# A nanobody against a nucleoside diphosphate kinase regulator

The surface this nanobody covers is a largely hydrophobic patch of β-strands, bordered by loops and a short stretch of helix. It belongs to a nucleoside diphosphate kinase regulator from Verrucomicrobiota. All structures and binding effects described here are predicted by computer, and none is measured.

Target sequence: MNAADHMELSCVIAALGRLTERGRTELAALRTELERAEIVAPDEVPSDVITMNSRAELVDLDSNERMEFTLVFPREADIEEGRISVLAPLGTAMLGYHVGDEFEWVVPYGRRRLRVAAVRFQPEAALRAAA

Starting nanobody: EVQLVESGGGLVEAGGSLRLSCVASGLTFRSYDLAWFRQVPGQEREFVSHIQRFFNPTYYADSVKGRFTISRDNAKNAMYLQMNELKPDDTAVYYCAATRSDGPSYTDPEDVDFWGQGTQVTVSS

The two are predicted to dock like this:
């Protein structure tokens, strides 16, 4: 995760936590992920990692169904356009994984195992290519 | 204007089957978690089944597990409930429900954003 995105997510968490008790509870998982995150220079971010504004394809390991999402900040969310908020449970769960990694998405009656099949677009990699 | 319209209810003998349908207008089911609830007069609405919008995971109340199957067809903007091995205890008004929140509470009717008008299912012994 680059330092600018880490700071912006931290600010979003702080702002939402001040607004409501429910907001503070929903942000606990994302706060934990930020505390664990490795902060690197943007040009040192591996091109196969899901970062903010990355477009990634996920595979459900139980059904083999595939879906593509763009991971965005909350203000930019639009499920119909495939833009999922980092504050949504799935968005929080997918942040920071590499292609080929498996992770769990917690649902009310258990856990789903998902795999990162591809990172179709990563802002950090796109900036390197344009330079 | 959002409308959810259930159909397929009716009278059926115990052991029989029914297929309920719910068709939406004014919203796109692809973007919602969907559920069926049921209600006996004088009681609160009871969770029956749920299907999530991402990857279509399904969940069932213990009382219907193995007998009922929920499905969705996003192209037709529709949701279905296949009810097999019906019992008199399944008699109720069945409601289609749609929820935009992807939070953990799928069984709480208070978290539903849109309800259908209901369809009666009556199972005779």
């Amino acid at each position: 995760m680059n330092a600018a995105d880490h700071m912006e997510l931290s600010c979003v968490i702080a702002a939402l936590g001040r607004l409501t008790e429910r907001g503070r509870t929903e942000l606990a998982a994302l706060r934990t992920e930020l505390e664990r995150a490795e902060i690197v220079a943007p040009d040192e971010v591996p091109s196969d990692v899901i970062t903010m504004n990355s477009r990634a394809e996920l595979v459900d390991l139980d059904s083999n169904e595939r879906m593509e999402f763009t991971l965005v900040f909350p203000r930019e969310a639009d499920i119909e356009e495939g833009r999922i908020s980092v504050l949504a449970p799935l968005g929080t769960a997918m942040l920071g994984y590499h292609v080929g990694d498996e992770f769990e998405w917690v649902v009310p009656y258990g856990r789903r195992r998902l795999r990162v099949a591809a990172v179709r677009f990563q802002p950090e990699a796109a900036l390197r290519a344009a330079a | 204007e959002v409308q959810l319209v259930e159909s397929g209810g009716g009278l059926v003998e115990a052991g029989g089957s029914l297929r309920l349908s719910c068709v939406a207008s004014g919203l796109t089911f692809r973007s919602y978690d969907l559920a069926w609830f049921r209600q006996v007069p004088g009681q609160e609405r009871e969770f029956v089944s749920h299907i999530q919008r991402f990857f279509n995971p399904t969940y069932y109340a213990d009382s219907v597990k193995g007998r009922f199957t929920i499905s969705r067809d996003n192209a037709k903007n529709a949701m279905y409930l296949q009810m097999n091995e019906l019992k008199p205890d399944d008699t109720a008004v069945y409601y289609c429900a749609a929820t935009r929140s992807d939070g953990p509470s799928y069984t709480d009717p208070e978290d539903v954003d849109f309800w259908g008008q209901g369809t009666q299912v009556t199972v005779s012994s």

Numbering runs sequentially along each chain and follows no antibody scheme. Each mutant is made from the parent, the best design so far, and compared with it.

## The CDR2 tip and the CDR3 edge

In the starting model, the binder's CDR2 lays two phenylalanines on the target. Phe54 rests on Met67, Phe69, Ile79, Ile84, Leu90 and Trp105. Phe55 shares Met67, Phe69 and Trp105, and also reaches Leu58, Asp60, Glu65, Arg66 and Leu114.

Given Phe54 to Leu, Pro104 to Leu, Tyr106 to Gln and Thr107 to Ile, the binder's predicted binding drops. The mutant cannot be placed reliably, so its contacts are unknown. Leucine may fill the Phe54 site less well, but the mutations also alter the residues lying against the target's Pro108 and Tyr109.

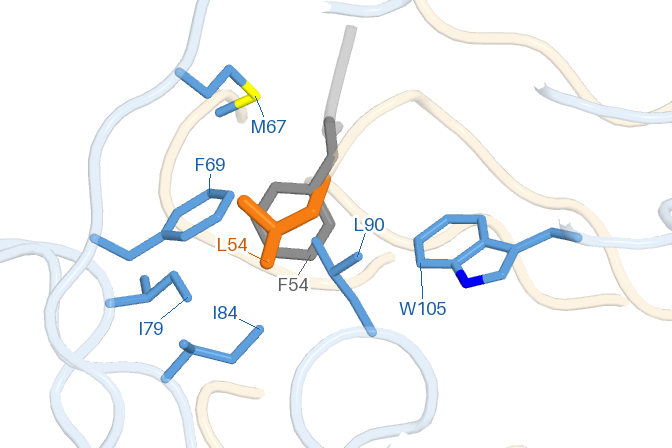
Phe54 to Leu among the target's Met67, Phe69, Ile79, Ile84, Leu90 and Trp105, with the old side chain gray, the new one orange and target residues blue. Here and below, any dashes link polar atoms that lie close in one sampled model; a bond that most other predictions lack is treated as absent in the text.

Next come Phe54 to Ile, Pro57 to Ile, Tyr59 to Arg and Asp102 to Tyr. The computed verdict is a large loss, with no dependable binding position. In the parent, Pro57 meets the target's Trp105 and Arg112, Tyr59 meets Tyr109, and Asp102 meets Pro89. Removing several rings together plausibly costs packing, though no single mutation can be blamed.

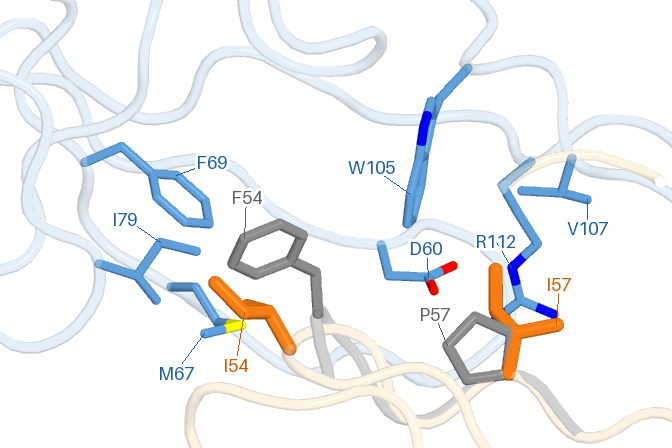
Phe54 to Ile and Pro57 to Ile, overlaid on the parent's pose near the target's Met67, Phe69, Trp105 and Arg112.

Tyr106 to Leu in the binder is predicted to be on par with the parent. The tyrosine leans on the target's Pro108, whereas leucine finds no lasting contact. This CDR3 contact therefore seems to contribute little in the starting design.

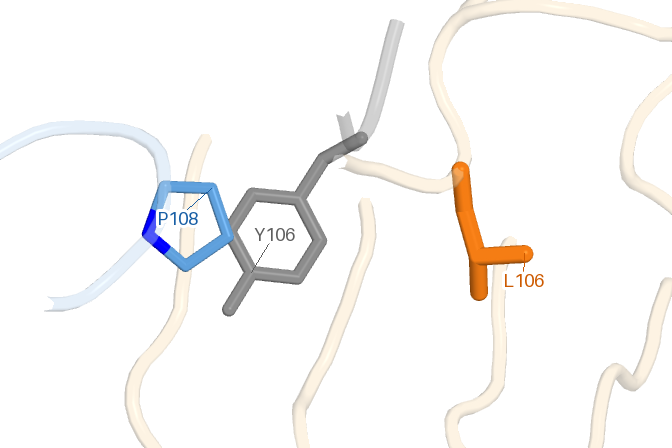
Tyr106 to Leu beside the target's Pro108.

For Pro57 to Gln, the modelled outcome against the parent is a loss, and the placement becomes uncertain. Proline offers a compact nonpolar ring to the target's Trp105 and Arg112 while restraining the CDR2 backbone. A flexible, polar glutamine may give up both advantages.

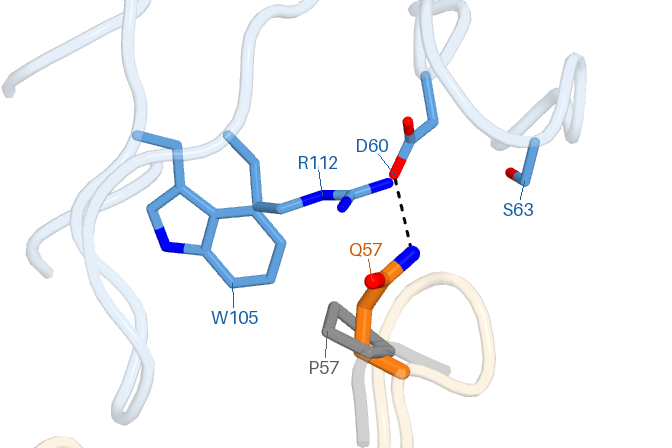
Pro57 to Gln near the target's Asp60, Ser63, Trp105 and Arg112.

Given Phe54 to Tyr, predicted binding stays level. The new ring keeps the target's Phe69, Ile84, Leu90 and Trp105 but no longer packs against Met67 or Ile79. The site appears to tolerate an added hydroxyl without rewarding it.

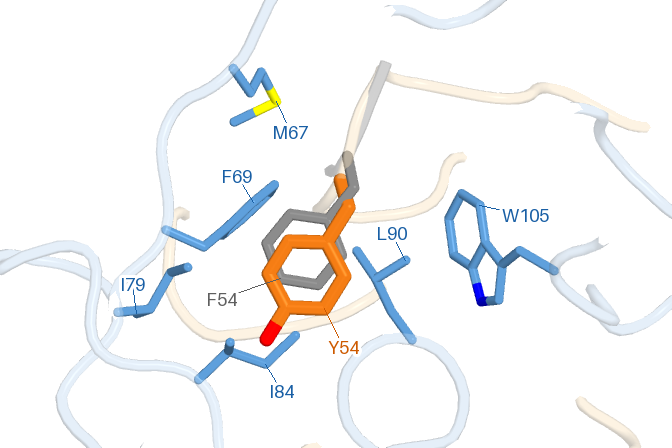
Phe54 to Tyr among the target's Met67, Phe69, Ile79, Ile84, Leu90 and Trp105.

## The phenylalanine pair and the surrounding loops

Take Thr28 to Ile, Arg53 to Lys, Phe55 to Leu and Ser101 to Glu. The predicted verdict is a large loss, without a reliable pose. In the parent, Thr28 only grazes the target's Glu80, Arg53 brushes Met67 and Ile79, and Ser101 has no stable partner. The extensively packed Phe55 is thus the likeliest source, since leucine lacks its broad, flat face.

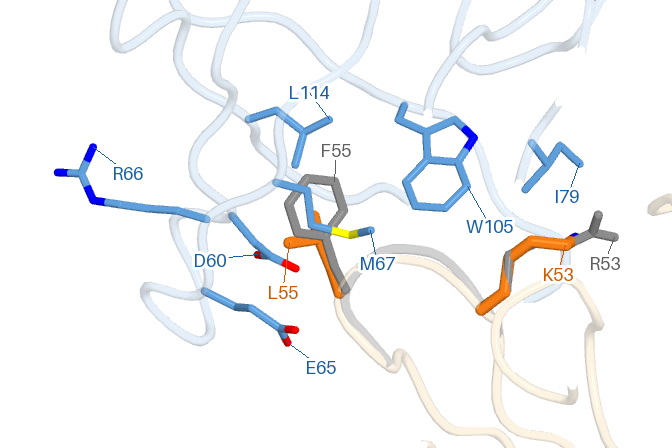
Phe55 to Leu and Arg53 to Lys, overlaid on the parent's pose near the target's Glu65, Met67, Ile79 and Trp105.

With Thr28 to Phe, Ser31 to Arg, Phe54 to Tyr and Asp102 to Ser, the model suggests a poorer binder than the parent and cannot settle its position. Tyr54 is tolerated alone, so suspicion falls on the other mutations or their combination. For instance, a long, charged arginine may not fit where the small Ser31 meets the target's Ile79.

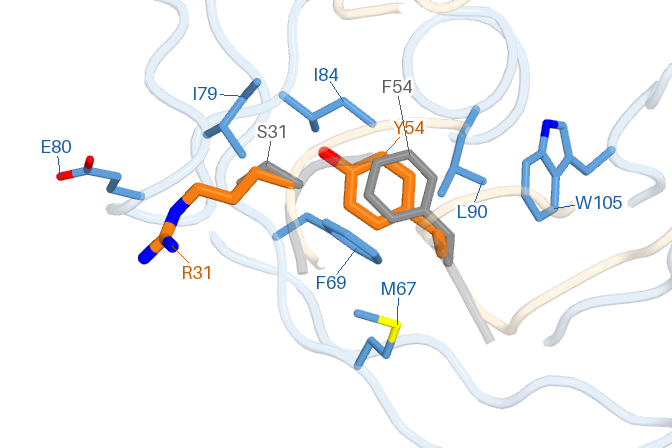
Phe54 to Tyr and Ser31 to Arg near the target's Phe69, Ile79, Glu80 and Trp105.

For Thr28 to His, Phe54 to Lys, Phe55 to Ile and Tyr59 to Leu, the computed outcome is a large loss. No trustworthy pose emerges. Three aromatic rings leave the interface, and lysine would bring a charge into the hydrophobic surroundings of Phe54, which is usually costly.

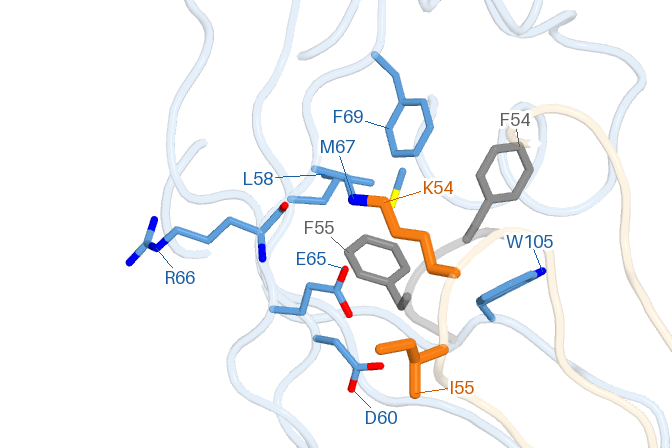
Phe55 to Ile and Phe54 to Lys, overlaid on the parent's pose near the target's Leu58, Met67, Phe69 and Trp105.

Given Phe55 to Glu and Pro104 to Asp, predicted binding drops sharply and the model finds no convincing placement. Pro104 has no regular target contact in this parent, which points toward position 55. Glutamate there would trade aromatic packing for a negative charge near the target's Asp60 and Glu65.

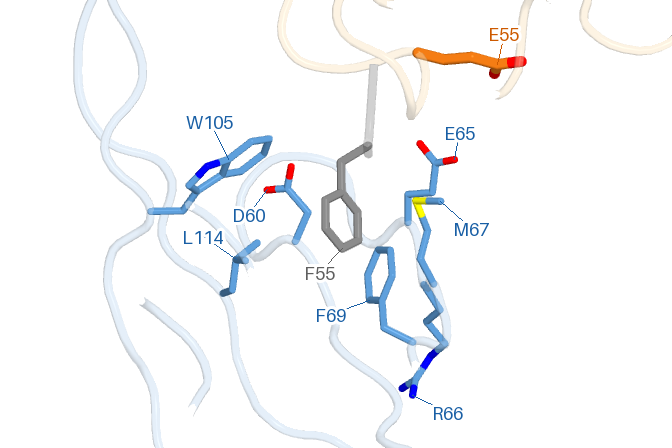
Phe55 to Glu, overlaid on the parent's pose near the target's Asp60, Glu65, Met67 and Trp105.

Now consider Asp102 to Gly and Tyr106 to Gln. The modelled verdict is a large loss, with an unresolved pose, although CDR2 is untouched. The original residues meet the target's Pro89 and Pro108. Since Tyr106 can give way to leucine, one possibility is that glycine loosens CDR3, though glutamine may also contribute.

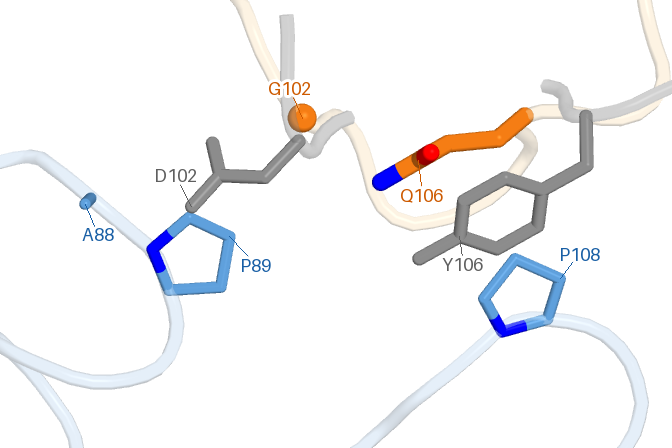
Tyr106 to Gln and Asp102 to Gly near the target's Ala88, Pro89 and Pro108.

Phe55 to Tyr with Pro57 to Thr yields what is predicted to be a much poorer binder, with no assured position on the target. Both original residues press on the target's Trp105. Replacing Pro57 with glutamine is already unfavorable alone, so this mutant cannot show whether position 55 accepts a hydroxyl.

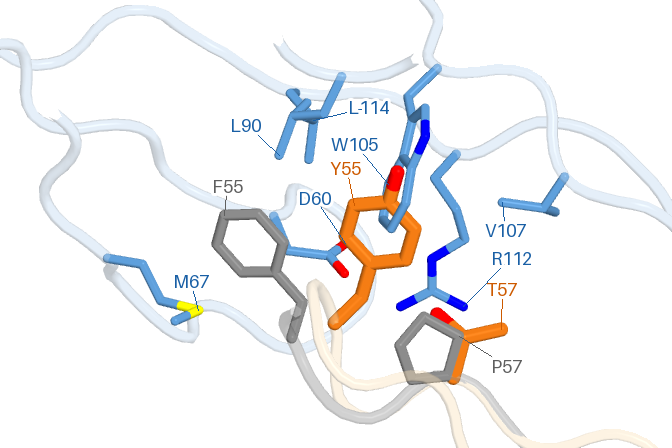
Phe55 to Tyr and Pro57 to Thr, overlaid on the parent's pose near the target's Asp60, Trp105, Arg112 and Leu114.

For Thr28 to Phe, Gln52 to Arg, Phe55 to Leu and Tyr106 to Asn, the predicted outcome is a large loss. The pose is again uncertain. Besides removing the Phe55 ring, this mutant puts a bulky charge where Gln52 lies against the target's Trp105 and Val107, and either could be harmful.

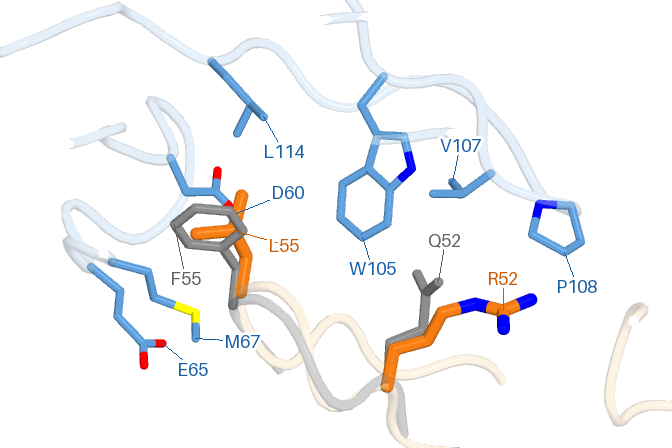
Phe55 to Leu and Gln52 to Arg, overlaid on the parent's pose near the target's Met67, Trp105, Val107 and Pro108.

Given Arg53 to Lys, Phe54 to Ala, Asn56 to Gly and Pro104 to Gly, computed binding falls steeply, and no firm placement remains. Asn56 only skims the target's Glu65 in the parent. Alanine would leave most of the Phe54 site empty, and the two glycines may also make their loops more mobile.

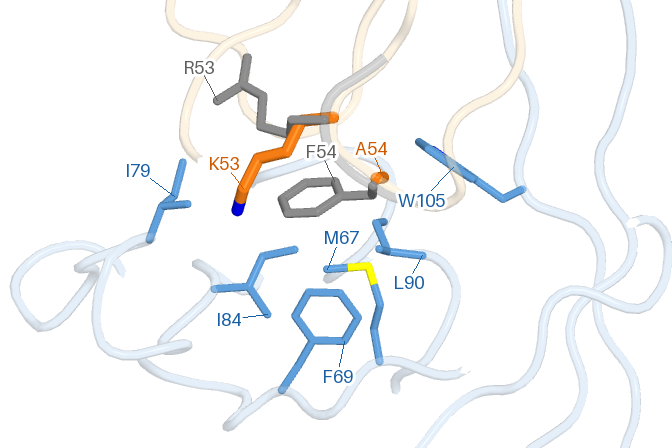
Phe54 to Ala and Arg53 to Lys, overlaid on the parent's pose near the target's Met67, Phe69, Ile79 and Leu90.

## The target's Trp105 to Tyr109 stretch

Next are Gln52 to Leu and Ser101 to Asp. The predicted verdict is a gain, and this mutant becomes the parent. Leu52 contacts the target's Trp105 and Val107 just as glutamine does, but its nonpolar side chain may suit them better. Position 101 holds no steady contact before or after, yet an indirect effect of aspartate cannot be excluded.

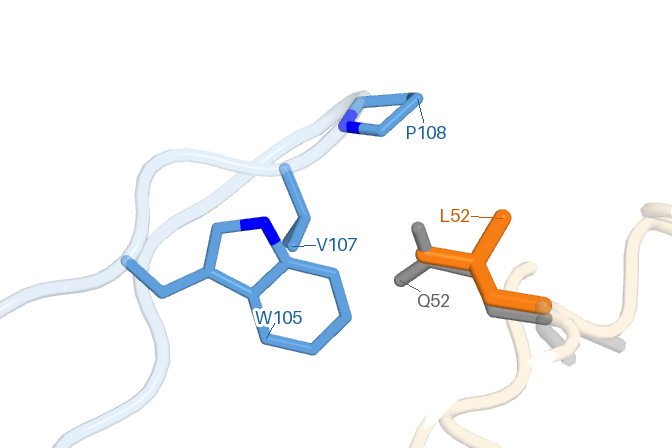
Gln52 to Leu near the target's Trp105, Val107 and Pro108.

Tyr106 to His is predicted to make a better binder than this new parent, and it is carried forward. Tyr106 no longer holds a steady target contact in that parent, whereas histidine packs against Pro108. The smaller ring may sit more comfortably there. The gain comes despite the binder's Leu52 losing its contact with Trp105 and its Tyr59 losing one with Val107.

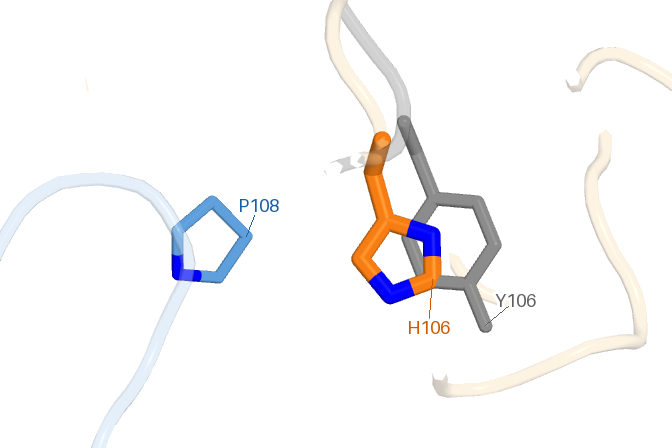
Tyr106 to His beside the target's Pro108.

For Tyr59 to Leu, the computed outcome against the parent is a large loss. Leucine still touches the target's Tyr109, but the binder's framework residue Phe47 no longer does. The aromatic ring at position 59 may hold this edge together in a way that a shorter, branched side chain cannot.

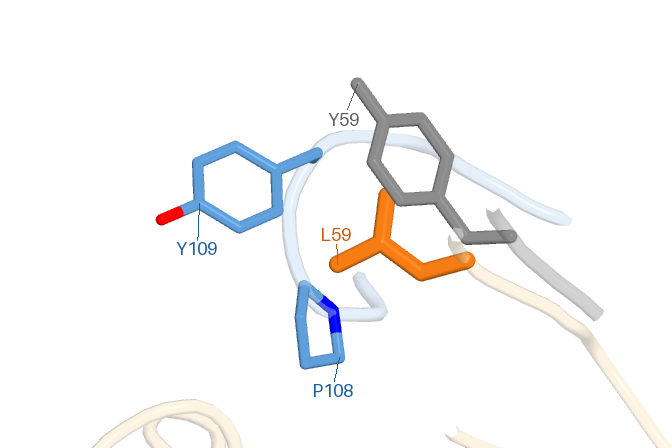
Tyr59 to Leu near the target's Pro108 and Tyr109.

## The CDR3 loop and the central patch

Given Thr99 to Ile, Asp102 to Phe, Pro104 to Ser and Thr107 to Asp, predicted binding rises, and all four pass into the new parent. Asp102 touches only the target's Ala88 in the preceding design, while Phe102 spreads across Ile79, Ala88 and Pro89. That added nonpolar packing is a plausible cause, though it is never tested alone. Asp107 preserves threonine's hydrogen bond and packing with the target's Tyr109, and position 99 stays without a steady contact.

Position 104 trades packing on the target's Glu26 for a light touch on Pro108, which the binder's Leu52 now reaches too. The binder's Phe47 loses its contact with Tyr109, and its Asp111 loses a salt bridge to the target's Arg22. Neither contact appears essential, so the Phe47 contact alone may not explain the Tyr59 result.

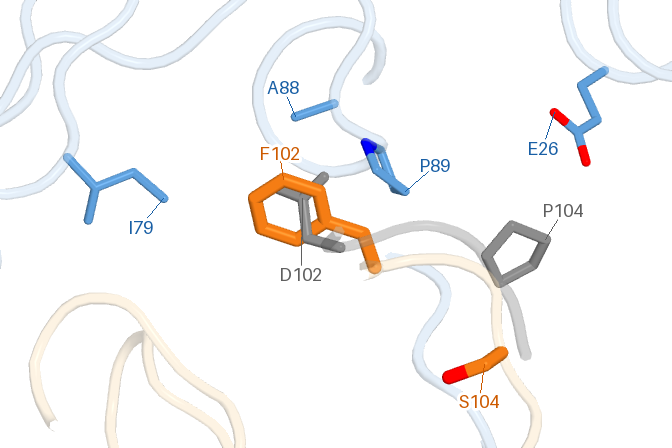
Asp102 to Phe and Pro104 to Ser near the target's Glu26, Ile79, Ala88 and Pro89.

Take Arg53 to Leu, Phe54 to Trp, Phe55 to Leu and Pro57 to Tyr. The modelled verdict is a large loss, with no credible pose, so the parent stays. All the replacements are hydrophobic or aromatic, but they reshape the CDR2 tip that covers the target's Met67, Phe69 and Trp105. Shape probably matters here as much as hydrophobicity.

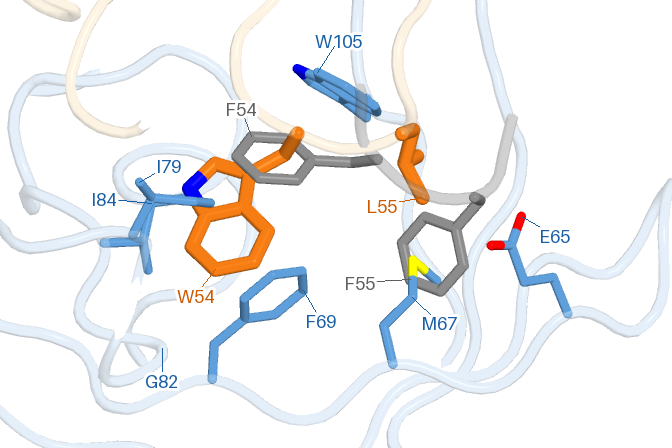
Phe55 to Leu and Phe54 to Trp near the target's Met67, Phe69, Ile84 and Trp105.

## What this surface asks of a binder

The best design carries Gln52 to Leu, Thr99 to Ile, Ser101 to Asp, Asp102 to Phe, Pro104 to Ser, Tyr106 to His and Thr107 to Asp. It is predicted to bind far better than the start, with moderate confidence in the modelled interface.

Final nanobody: EVQLVESGGGLVEAGGSLRLSCVASGLTFRSYDLAWFRQVPGQEREFVSHILRFFNPTYYADSVKGRFTISRDNAKNAMYLQMNELKPDDTAVYYCAAIRDFGSSHDDPEDVDFWGQGTQVTVSS

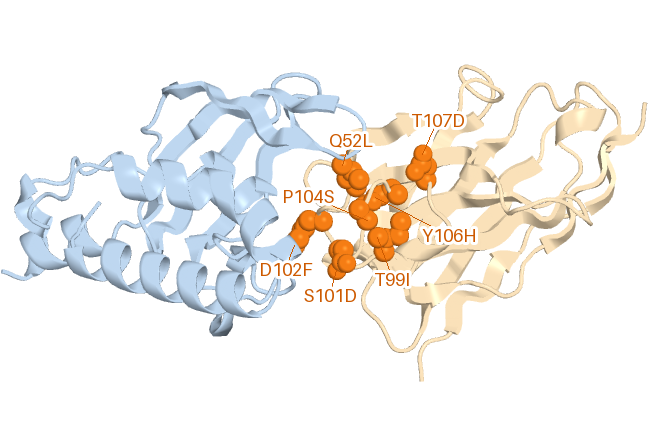
The final complex, with the target pale blue, the binder pale orange and the side chains that differ from the start shown as orange spheres.

The predictions favor a CDR2 core of Phe54 and Phe55 over the target's Met67, Phe69 and Trp105, with Pro57 alongside. Tyrosine is tolerated at position 54. Every mutant lacking Phe55 fares much worse in the models, although each carries other mutations too.

Around that core, they favor an aromatic Tyr59 against the target's Tyr109 and a compact His106 ring against Pro108. Less certainly, since these arrive with other mutations, they favor nonpolar Leu52 by the target's Val107 and Phe102 over Ile79, Ala88 and Pro89. The final model also has polar side chains at binder positions 28 and 107, hydrogen bonding to the target's Glu80 and Tyr109 respectively.

The predictions argue against charged or small side chains at positions 54 and 55, against replacing Pro57, and against trading the Tyr59 ring for leucine.